Engineer: The target is a DUF5689 domain-containing protein from Hymenobacter: MFTSLLNKHTACAWLLPFLIILASCGSQDDKPEPTPQYVVKVKIISTDAGGLGAGGLVSITRLDKPRAVLLDASLPDNGIEEAETITSLKTGETVAVGLGFDKATTGSGIVPRTTSQLRGEIWVNGQLKASAELDRNTPSQNPDYPTNSARYTMGD

The starting minibinder has 68 residues: DRIREFRFTATIRGVEVEVVMVVRFRGNNPNDYEILDVSASAPLSEKDADNLLFLFRIYRRLRERRRR

This is the structural model for those sequences.
């Protein structure tokens, strides 16, 4: 009884939730408990970021697997634009969202406006667990390219 | 699947760091890839590594523009 739920910019898309697999209190003492599954949604929201090369990158690290990119979004429009991706992760697995303005380099003459923002949100089972924002006042770890990021490890 | 190696320099917290990334691309979608290995000339925190992935994205886009 699974129905895929996708929100793909049409606003008409409707998704049913994933089947939740719950650890059962009735498990026998000599068996491992099932590892919980988490429904993870990552949203990237741009505001007034046209011309800045606004983008977002969502990655996951599954147990014993290399880090994989789930979404590489470019958000070129002014006003408000969104991108999102949905996945399922187990306890101990990690999701990260990276944000940047890839045209707002030092010396380019292109700077974020006071109203410009990128926001990344990590939602787990319908609850906001982590977020990051990038605007003109956000300290960047790279002086040439404004960036910020958030991450969350399932079961924290 | 194609495995490629990328070598670039990134400035992280005021320090220039030489980075080598080994990346596996799936199929014909250049945005569908896995990071098989990261080597850096200085230790990186988890947040540094997350930001580095976005810097890698920028590096690729700049390289593609210069090839024209």
């Amino acid at each position: 009884m699974f129905t895929s739920l996708l929100n793909k910019h049409t606003a008409c898309a409707w998704l049913l939730p994933f089947l939740i697999i719950l650890a059962s209190c009735g498990s026998q003492d000599d068996k491992p408990e099932p590892t919980p599954q988490y429904v993870v949604k990552v949203k990237i929201i741009s505001t007034d970021a046209g011309g800045l090369g606004a983008g977002g990158l969502v990655s996951i690290t599954r147990l014993d697997k290399p880090r994989a990119v789930l979404l590489d979004a470019s958000l070129p429009d002014n006003g408000i634009e969104e991108a999102e991706t949905i996945t399922s992760l187990k306890t101990g697995e990690t999701v990260a969202v990276g944000l940047g303005f890839d045209k707002a380099t030092t010396g380019s003459g292109i700077v974020p406006r006071t109203t410009s923002q990128l926001r990344g949100e990590i939602w787990v089972n319908g609850q906001l667990k982590a977020s990051a924002e990038l605007d003109r006042n956000t300290p960047s770890q790279n002086p040439d390219y404004p960036t910020n990021s958030a991450r969350y490890t399932m079961g924290d | 699947d194609r495995i490629r190696e990328f070598r670039f320099t990134a400035t992280i917290r005021g320090v220039e760091v030489e980075v080598v990334m080994v990346v596996r691309f799936r199929g014909n979608n250049p945005n569908d890839y896995e990071i098989l290995d990261v080597s850096a000339s200085a230790p990186l925190s988890e947040k540094d590594a997350d930001n580095l992935l976005f810097l890698f994205r920028i590096y690729r886009r700049l390289r593609e523009r210069r090839r024209r």

Where does it sit?

Analyst: Its third strand pairs with the target backbone at Arg67 and Val69. Its helix lies across the target's sheet, between Arg151 and the acidic Asp72 and Asp102. Every structure and effect here is computed rather than measured.

Engineer: The first candidate changes asparagine 31 to threonine, aspartate 32 to arginine and alanine 49 to glutamine. What happens?

Analyst: In a binder loop, Asn31 rests on target Asp72 and Asp32 grazes Val69, while helical Ala49 grazes target Arg67. Computed binding goes up, making this the incumbent. Thr31 adds a backbone hydrogen bond to Asp72, and Arg32 reaches target Leu70 and Glu84. Gln49 adds little, so the loop probably explains the gain.

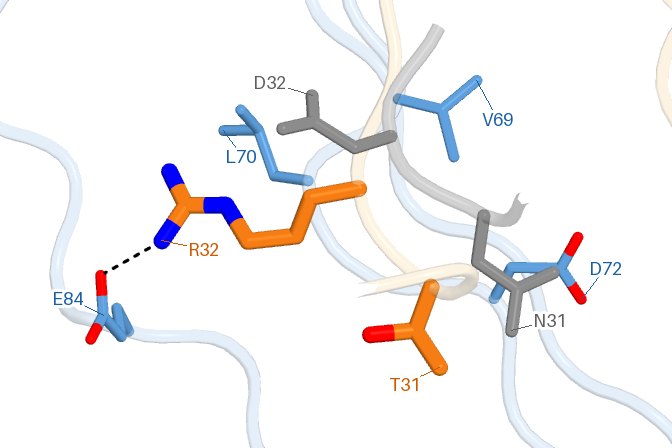
Asparagine 31 to threonine and aspartate 32 to arginine (old gray, new orange), with target Leu70, Asp72 and Glu84 in blue. These views use one predicted model apiece and draw its polar contacts as dashes; the text counts only contacts that most of the models share.

Engineer: What about threonine 31 to isoleucine, arginine 32 to alanine and leucine 55 to asparagine?

Analyst: Thr31 and Arg32 hold those loop contacts, and helical Leu55 touches target Tyr145. The modelled interface deteriorates sharply. Asn55 still meets Tyr145, but the loop releases Leu70, Asp72 and Glu84, the likelier cause.

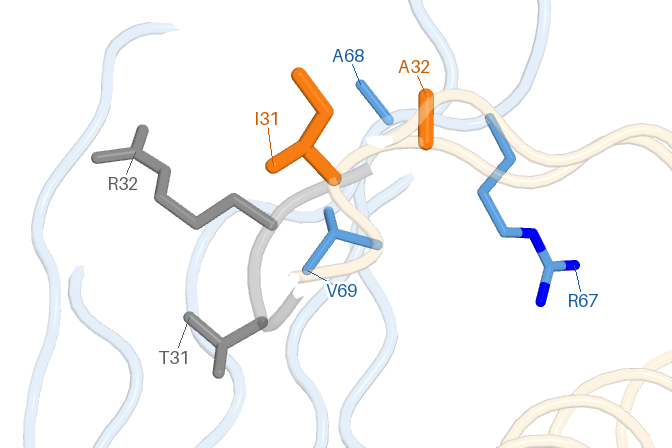
Threonine 31 to isoleucine and arginine 32 to alanine near target Val69, with the old binder overlaid on the new pose.

Engineer: And arginine 57 to lysine with leucine 62 to lysine?

Analyst: On the helix, Arg57 forms salt bridges with target Asp72 and Asp102, while Leu62 has no steady partner. This candidate is predicted to bind more tightly and becomes the incumbent. Lys57 keeps the Asp72 bridge and adds target Leu57, Lys62 stays free, and binder Glu34 pairs with target Arg62. Lysine may fit better at 57, though neither substitution is isolated.

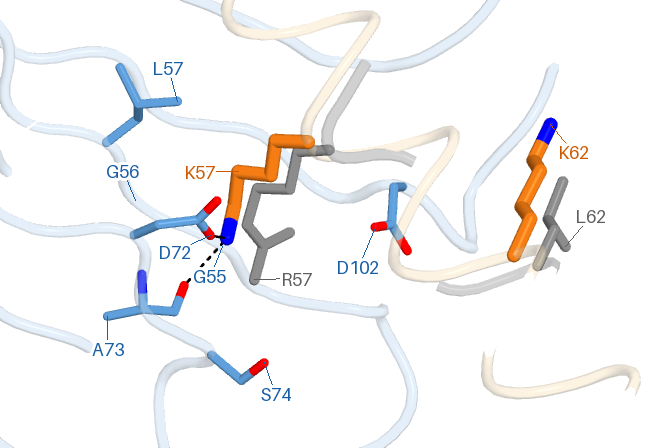
Arginine 57 to lysine and leucine 62 to lysine, with target Leu57, Asp72 and Asp102.

Engineer: Threonine 31 to isoleucine, tyrosine 33 to arginine and glutamine 49 to lysine?

Analyst: Thr31 and strand residue Tyr33 hydrogen-bond to target Asp72, Tyr33 also covers Val69, and Gln49 skims Arg67. By the model, this is far less likely to bind. No reliable placement emerges, so contacts cannot explain why.

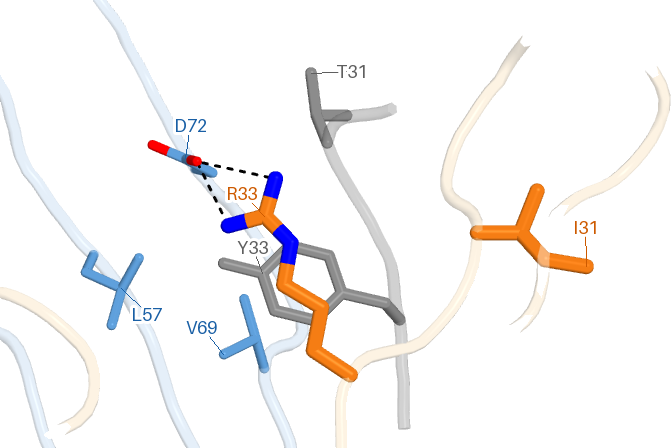
Tyrosine 33 to arginine and threonine 31 to isoleucine, with target Val69 and Asp72.

Engineer: How about isoleucine 35 to aspartate, leucine 53 to glutamine and isoleucine 58 to valine?

Analyst: Ile35 pairs with target Arg67's backbone. On the helix, Leu53 touches target Leu57, Arg67 and Val69, and Ile58 meets Asp102 and Tyr145. Computed binding goes down steeply. Asp35 and Val58 keep their partners, but Gln53 loses Val69. Polar groups probably suit this greasy patch poorly.

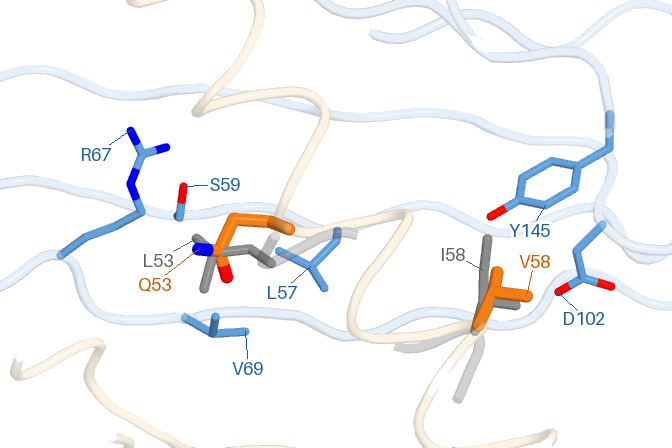
Leucine 53 to glutamine and isoleucine 58 to valine, with target Leu57, Val69 and Tyr145.

Engineer: Arginine 32 to valine, isoleucine 35 to tyrosine and aspartate 50 to tyrosine?

Analyst: Arg32 holds target Leu70 and Glu84, Ile35 pairs with Arg67, and helical Asp50 bridges target Arg67 and Arg151. The set is predicted to weaken binding greatly. Both tyrosines add packing, which apparently cannot replace the salt bridges lost at 32 and 50.

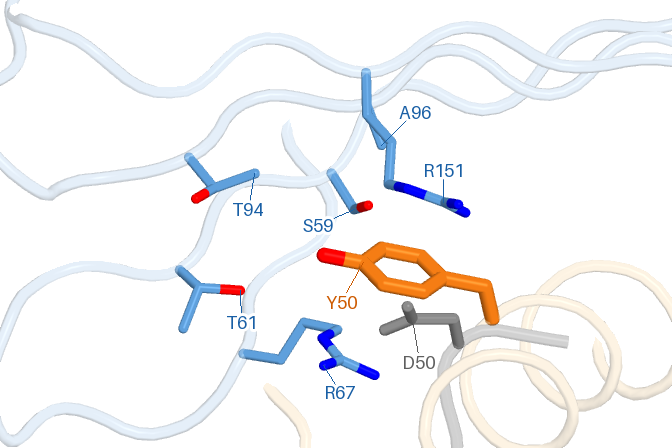
Aspartate 50 to tyrosine, with target Arg67, Ala96 and Arg151.

Engineer: What follows from phenylalanine 54 to asparagine, lysine 57 to phenylalanine and arginine 61 to glutamate?

Analyst: Along the helix, Phe54 covers target Gly55, Leu57 and Gly98 through Gly100, Lys57 bridges Asp72, and Arg61 bridges Asp102. The modelled interface deteriorates badly. The binder shifts, Asn54 trades most packing for hydrogen bonds, and both bridges vanish. Glycines leave an open surface that probably needs a broad ring.

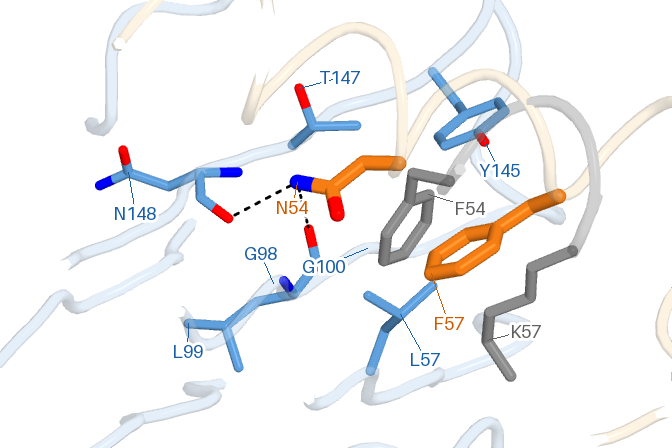
Phenylalanine 54 to asparagine and lysine 57 to phenylalanine, with target Leu57, Gly98 and Gly100.

Engineer: Glutamate 34 to glutamine, aspartate 50 to glutamate and lysine 57 to leucine?

Analyst: All three form salt bridges to the target: Glu34 with Arg62, Asp50 with Arg67 and Arg151, Lys57 with Asp72. The candidate is predicted to bind much more weakly. Of these bridges only the one to Arg151 survives, suggesting that charge and reach both matter.

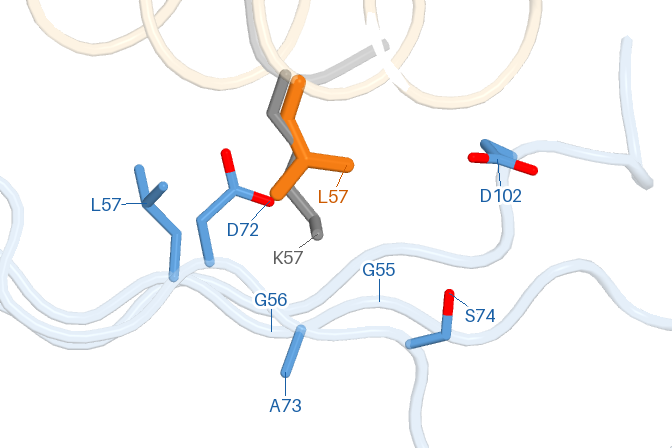
Lysine 57 to leucine, with target Leu57 and Asp72.

Engineer: And glutamate 34 to tyrosine with isoleucine 58 to asparagine?

Analyst: Glu34 pairs with target Arg62, and Ile58 lies against Asp102 and Tyr145. Computed binding goes far down. Tyr34 settles on target Pro66 and Ala68, and Asn58 keeps only Tyr145. The missing bridge or the reduced packing at 58 could be responsible.

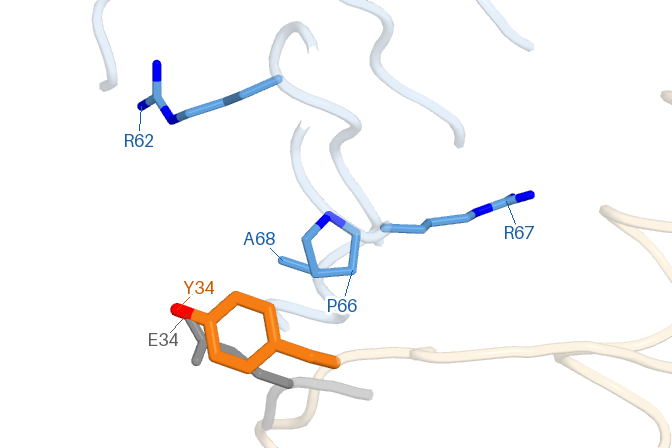
Glutamate 34 to tyrosine, with target Arg62, Pro66 and Ala68.

Engineer: Tyrosine 33 to phenylalanine, isoleucine 35 to histidine and phenylalanine 54 to glutamine?

Analyst: Tyr33 and Ile35 pair with target Val69 and Arg67, while Phe54 covers the glycine patch. Binding becomes far less likely, by the model. The placement is uncertain, so blaming the lost ring at 54 is only a guess.

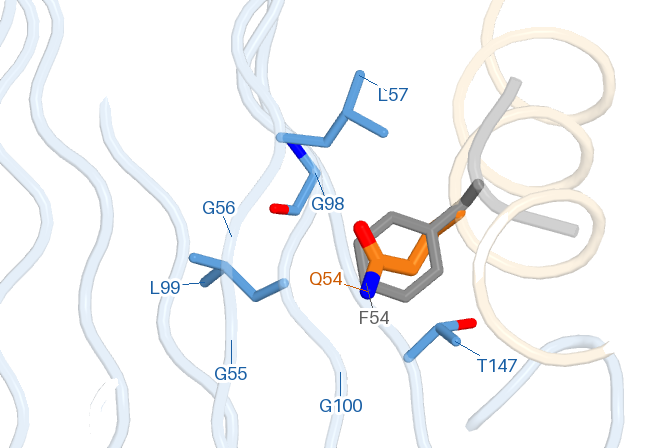
Phenylalanine 54 to glutamine, with target Gly55, Leu57 and Gly100.

Engineer: What of threonine 31 to lysine, tyrosine 33 to methionine and isoleucine 35 to tryptophan?

Analyst: Thr31 and Tyr33 hydrogen-bond to target Asp72, and Ile35 to Arg67. These substitutions are predicted to weaken binding severely. Strand pairing persists and Trp35 adds packing, but both bonds to Asp72 disappear, which may outweigh it.

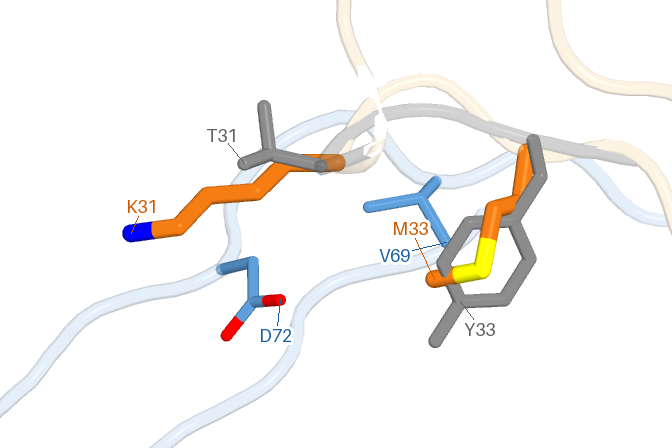
Tyrosine 33 to methionine and threonine 31 to lysine near target Val69 and Asp72, with the old binder overlaid on the new pose.

Engineer: Threonine 31 to isoleucine, leucine 55 to arginine and arginine 60 to glutamine?

Analyst: Thr31 and helical Arg60 engage target Asp72, while Leu55 brushes Asn142 and Tyr145. The modelled interface deteriorates greatly. Arg55 gains a bridge to target Asp144, but Asp72 loses a backbone bond and a salt bridge, probably the greater cost.

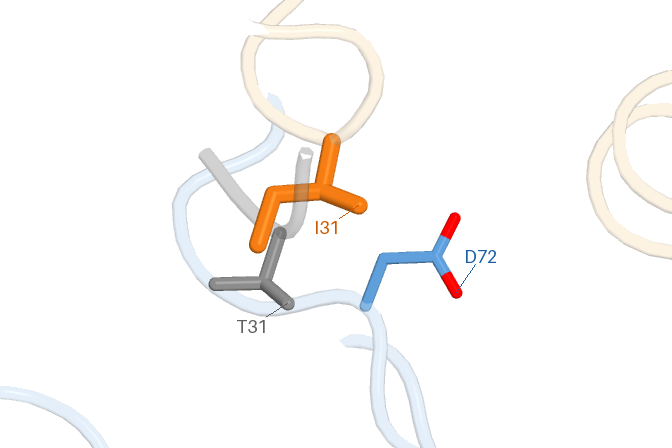
Threonine 31 to isoleucine, with target Asp72.

Engineer: How do arginine 32 to methionine and leucine 53 to methionine fare?

Analyst: Arg32 contacts target Leu70 and Glu84, and Leu53 contacts target Leu57, Arg67 and Val69. Computed binding goes down. Met32 only skims the surface and Met53 loses Val69, so hydrophobicity alone seems insufficient.

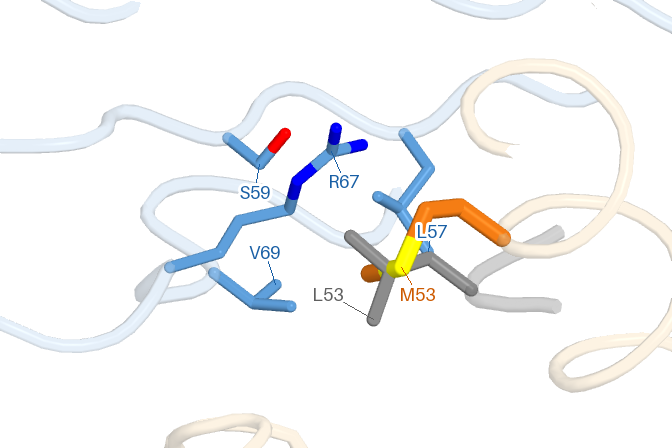
Leucine 53 to methionine, with target Leu57, Arg67 and Val69.

Engineer: Glutamate 5 to arginine, arginine 32 to aspartate and lysine 57 to arginine?

Analyst: First-strand Glu5 has no steady partner, Arg32 holds target Leu70 and Glu84, and Lys57 bridges Asp72. This one is predicted to bind more weakly. Arg5 stays free and Arg57 adds target Asp102, but Asp32 loses both partners, perhaps repelled by Glu84.

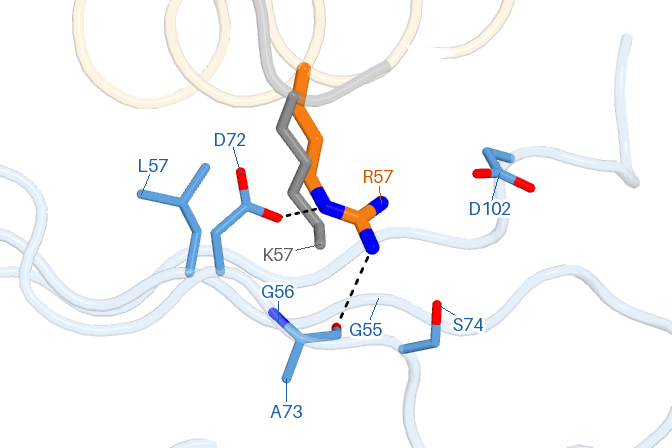
Lysine 57 to arginine, with target Asp72 and Asp102.

Engineer: And tyrosine 33 to alanine, lysine 57 to arginine and arginine 61 to leucine?

Analyst: Tyr33 touches target Val69 and Asp72, Lys57 bridges Asp72, and Arg61 holds Ser74 and Asp102. Computed binding goes down sharply. Ala33 keeps only backbone pairing and Leu61 hardly reaches Asp102. Arg57 bridges both aspartates, apparently without making up the loss.

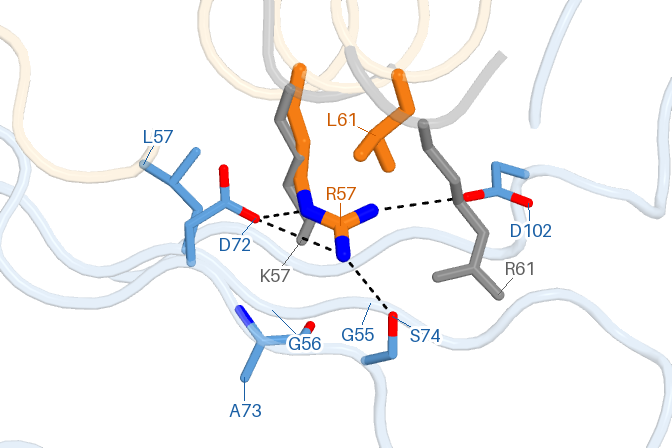
Lysine 57 to arginine and arginine 61 to leucine, with target Asp72, Ser74 and Asp102.

Engineer: Threonine 11 to valine, serine 45 to threonine and isoleucine 58 to valine?

Analyst: First-strand Thr11 and loop residue Ser45 lack steady contacts in the incumbent, while Ile58 meets target Asp102 and Tyr145. The modelled interface improves, giving a new incumbent. Thr45 stays free and Val58 keeps its partners. Val11 engages target Asn142, and binder Arg13 and Gly14 meet target Gln141. That may explain the gain, despite losing Thr31's backbone bond and the salt bridges of Arg32 and Glu34.

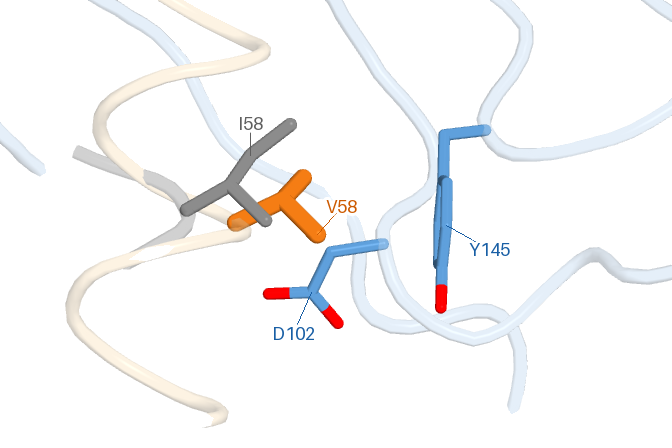
Isoleucine 58 to valine, with target Asp102 and Tyr145.

Engineer: What about isoleucine 12 to alanine, arginine 32 to aspartate and lysine 57 to leucine?

Analyst: Ile12 grazes target Asn142, Arg32 rests on Leu70, and Lys57 bridges Asp72. The candidate is predicted to bind far more weakly. Ala12 skims target Gln141, binder Gly14 loses its bond there, and Asp32 leaves Leu70. Leucine at 57 still packs but cannot pair with Asp72's charge, a likely contributor.

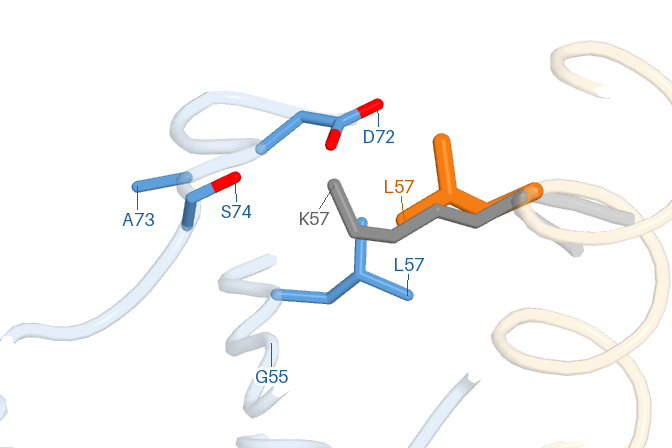
Lysine 57 to leucine, with target Leu57, Asp72 and Ala73.

Engineer: Which design is best overall?

Analyst: The incumbent, carrying Val11, Thr31, Arg32, Thr45, Gln49, Lys57, Val58 and Lys62, is predicted to bind far more tightly than the start: DRIREFRFTAVIRGVEVEVVMVVRFRGNNPTRYEILDVSASAPLTEKDQDNLLFLFKVYRRKRERRRR

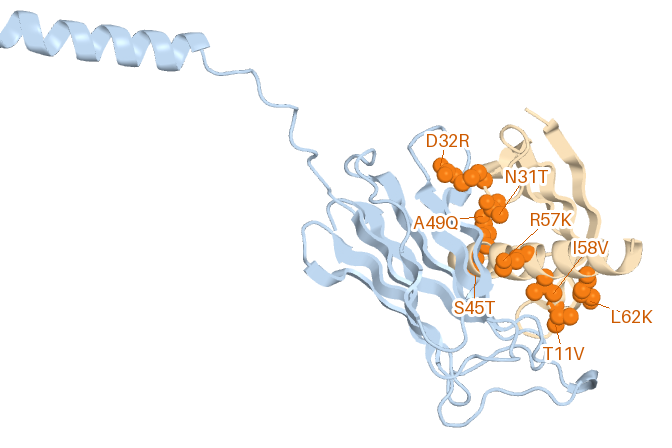
The final complex, with the target pale blue, the binder pale orange and substituted side chains as orange spheres.

Engineer: What does this target want from a binder?

Analyst: The predictions favor backbone pairing through binder positions 33 and 35, with Tyr33 also bonding to target Asp72, preceded by Thr31 and Arg32. On the helix they favor Asp50 between target Arg67 and Arg151, leucine at 53, Phe54 over the glycine patch, and a branched hydrophobic residue at 58. Positive side chains at 57 and 61 suit target Asp72 and Asp102, and binder residues 11 to 14 may add a grip on target Gln141 and Asn142.

They disfavor removing those helix charges, placing polar residues at 53, 54 or 58, and trading hydrogen bonds or salt bridges for bulk. Because the substitutions come in groups, each single preference remains an inference.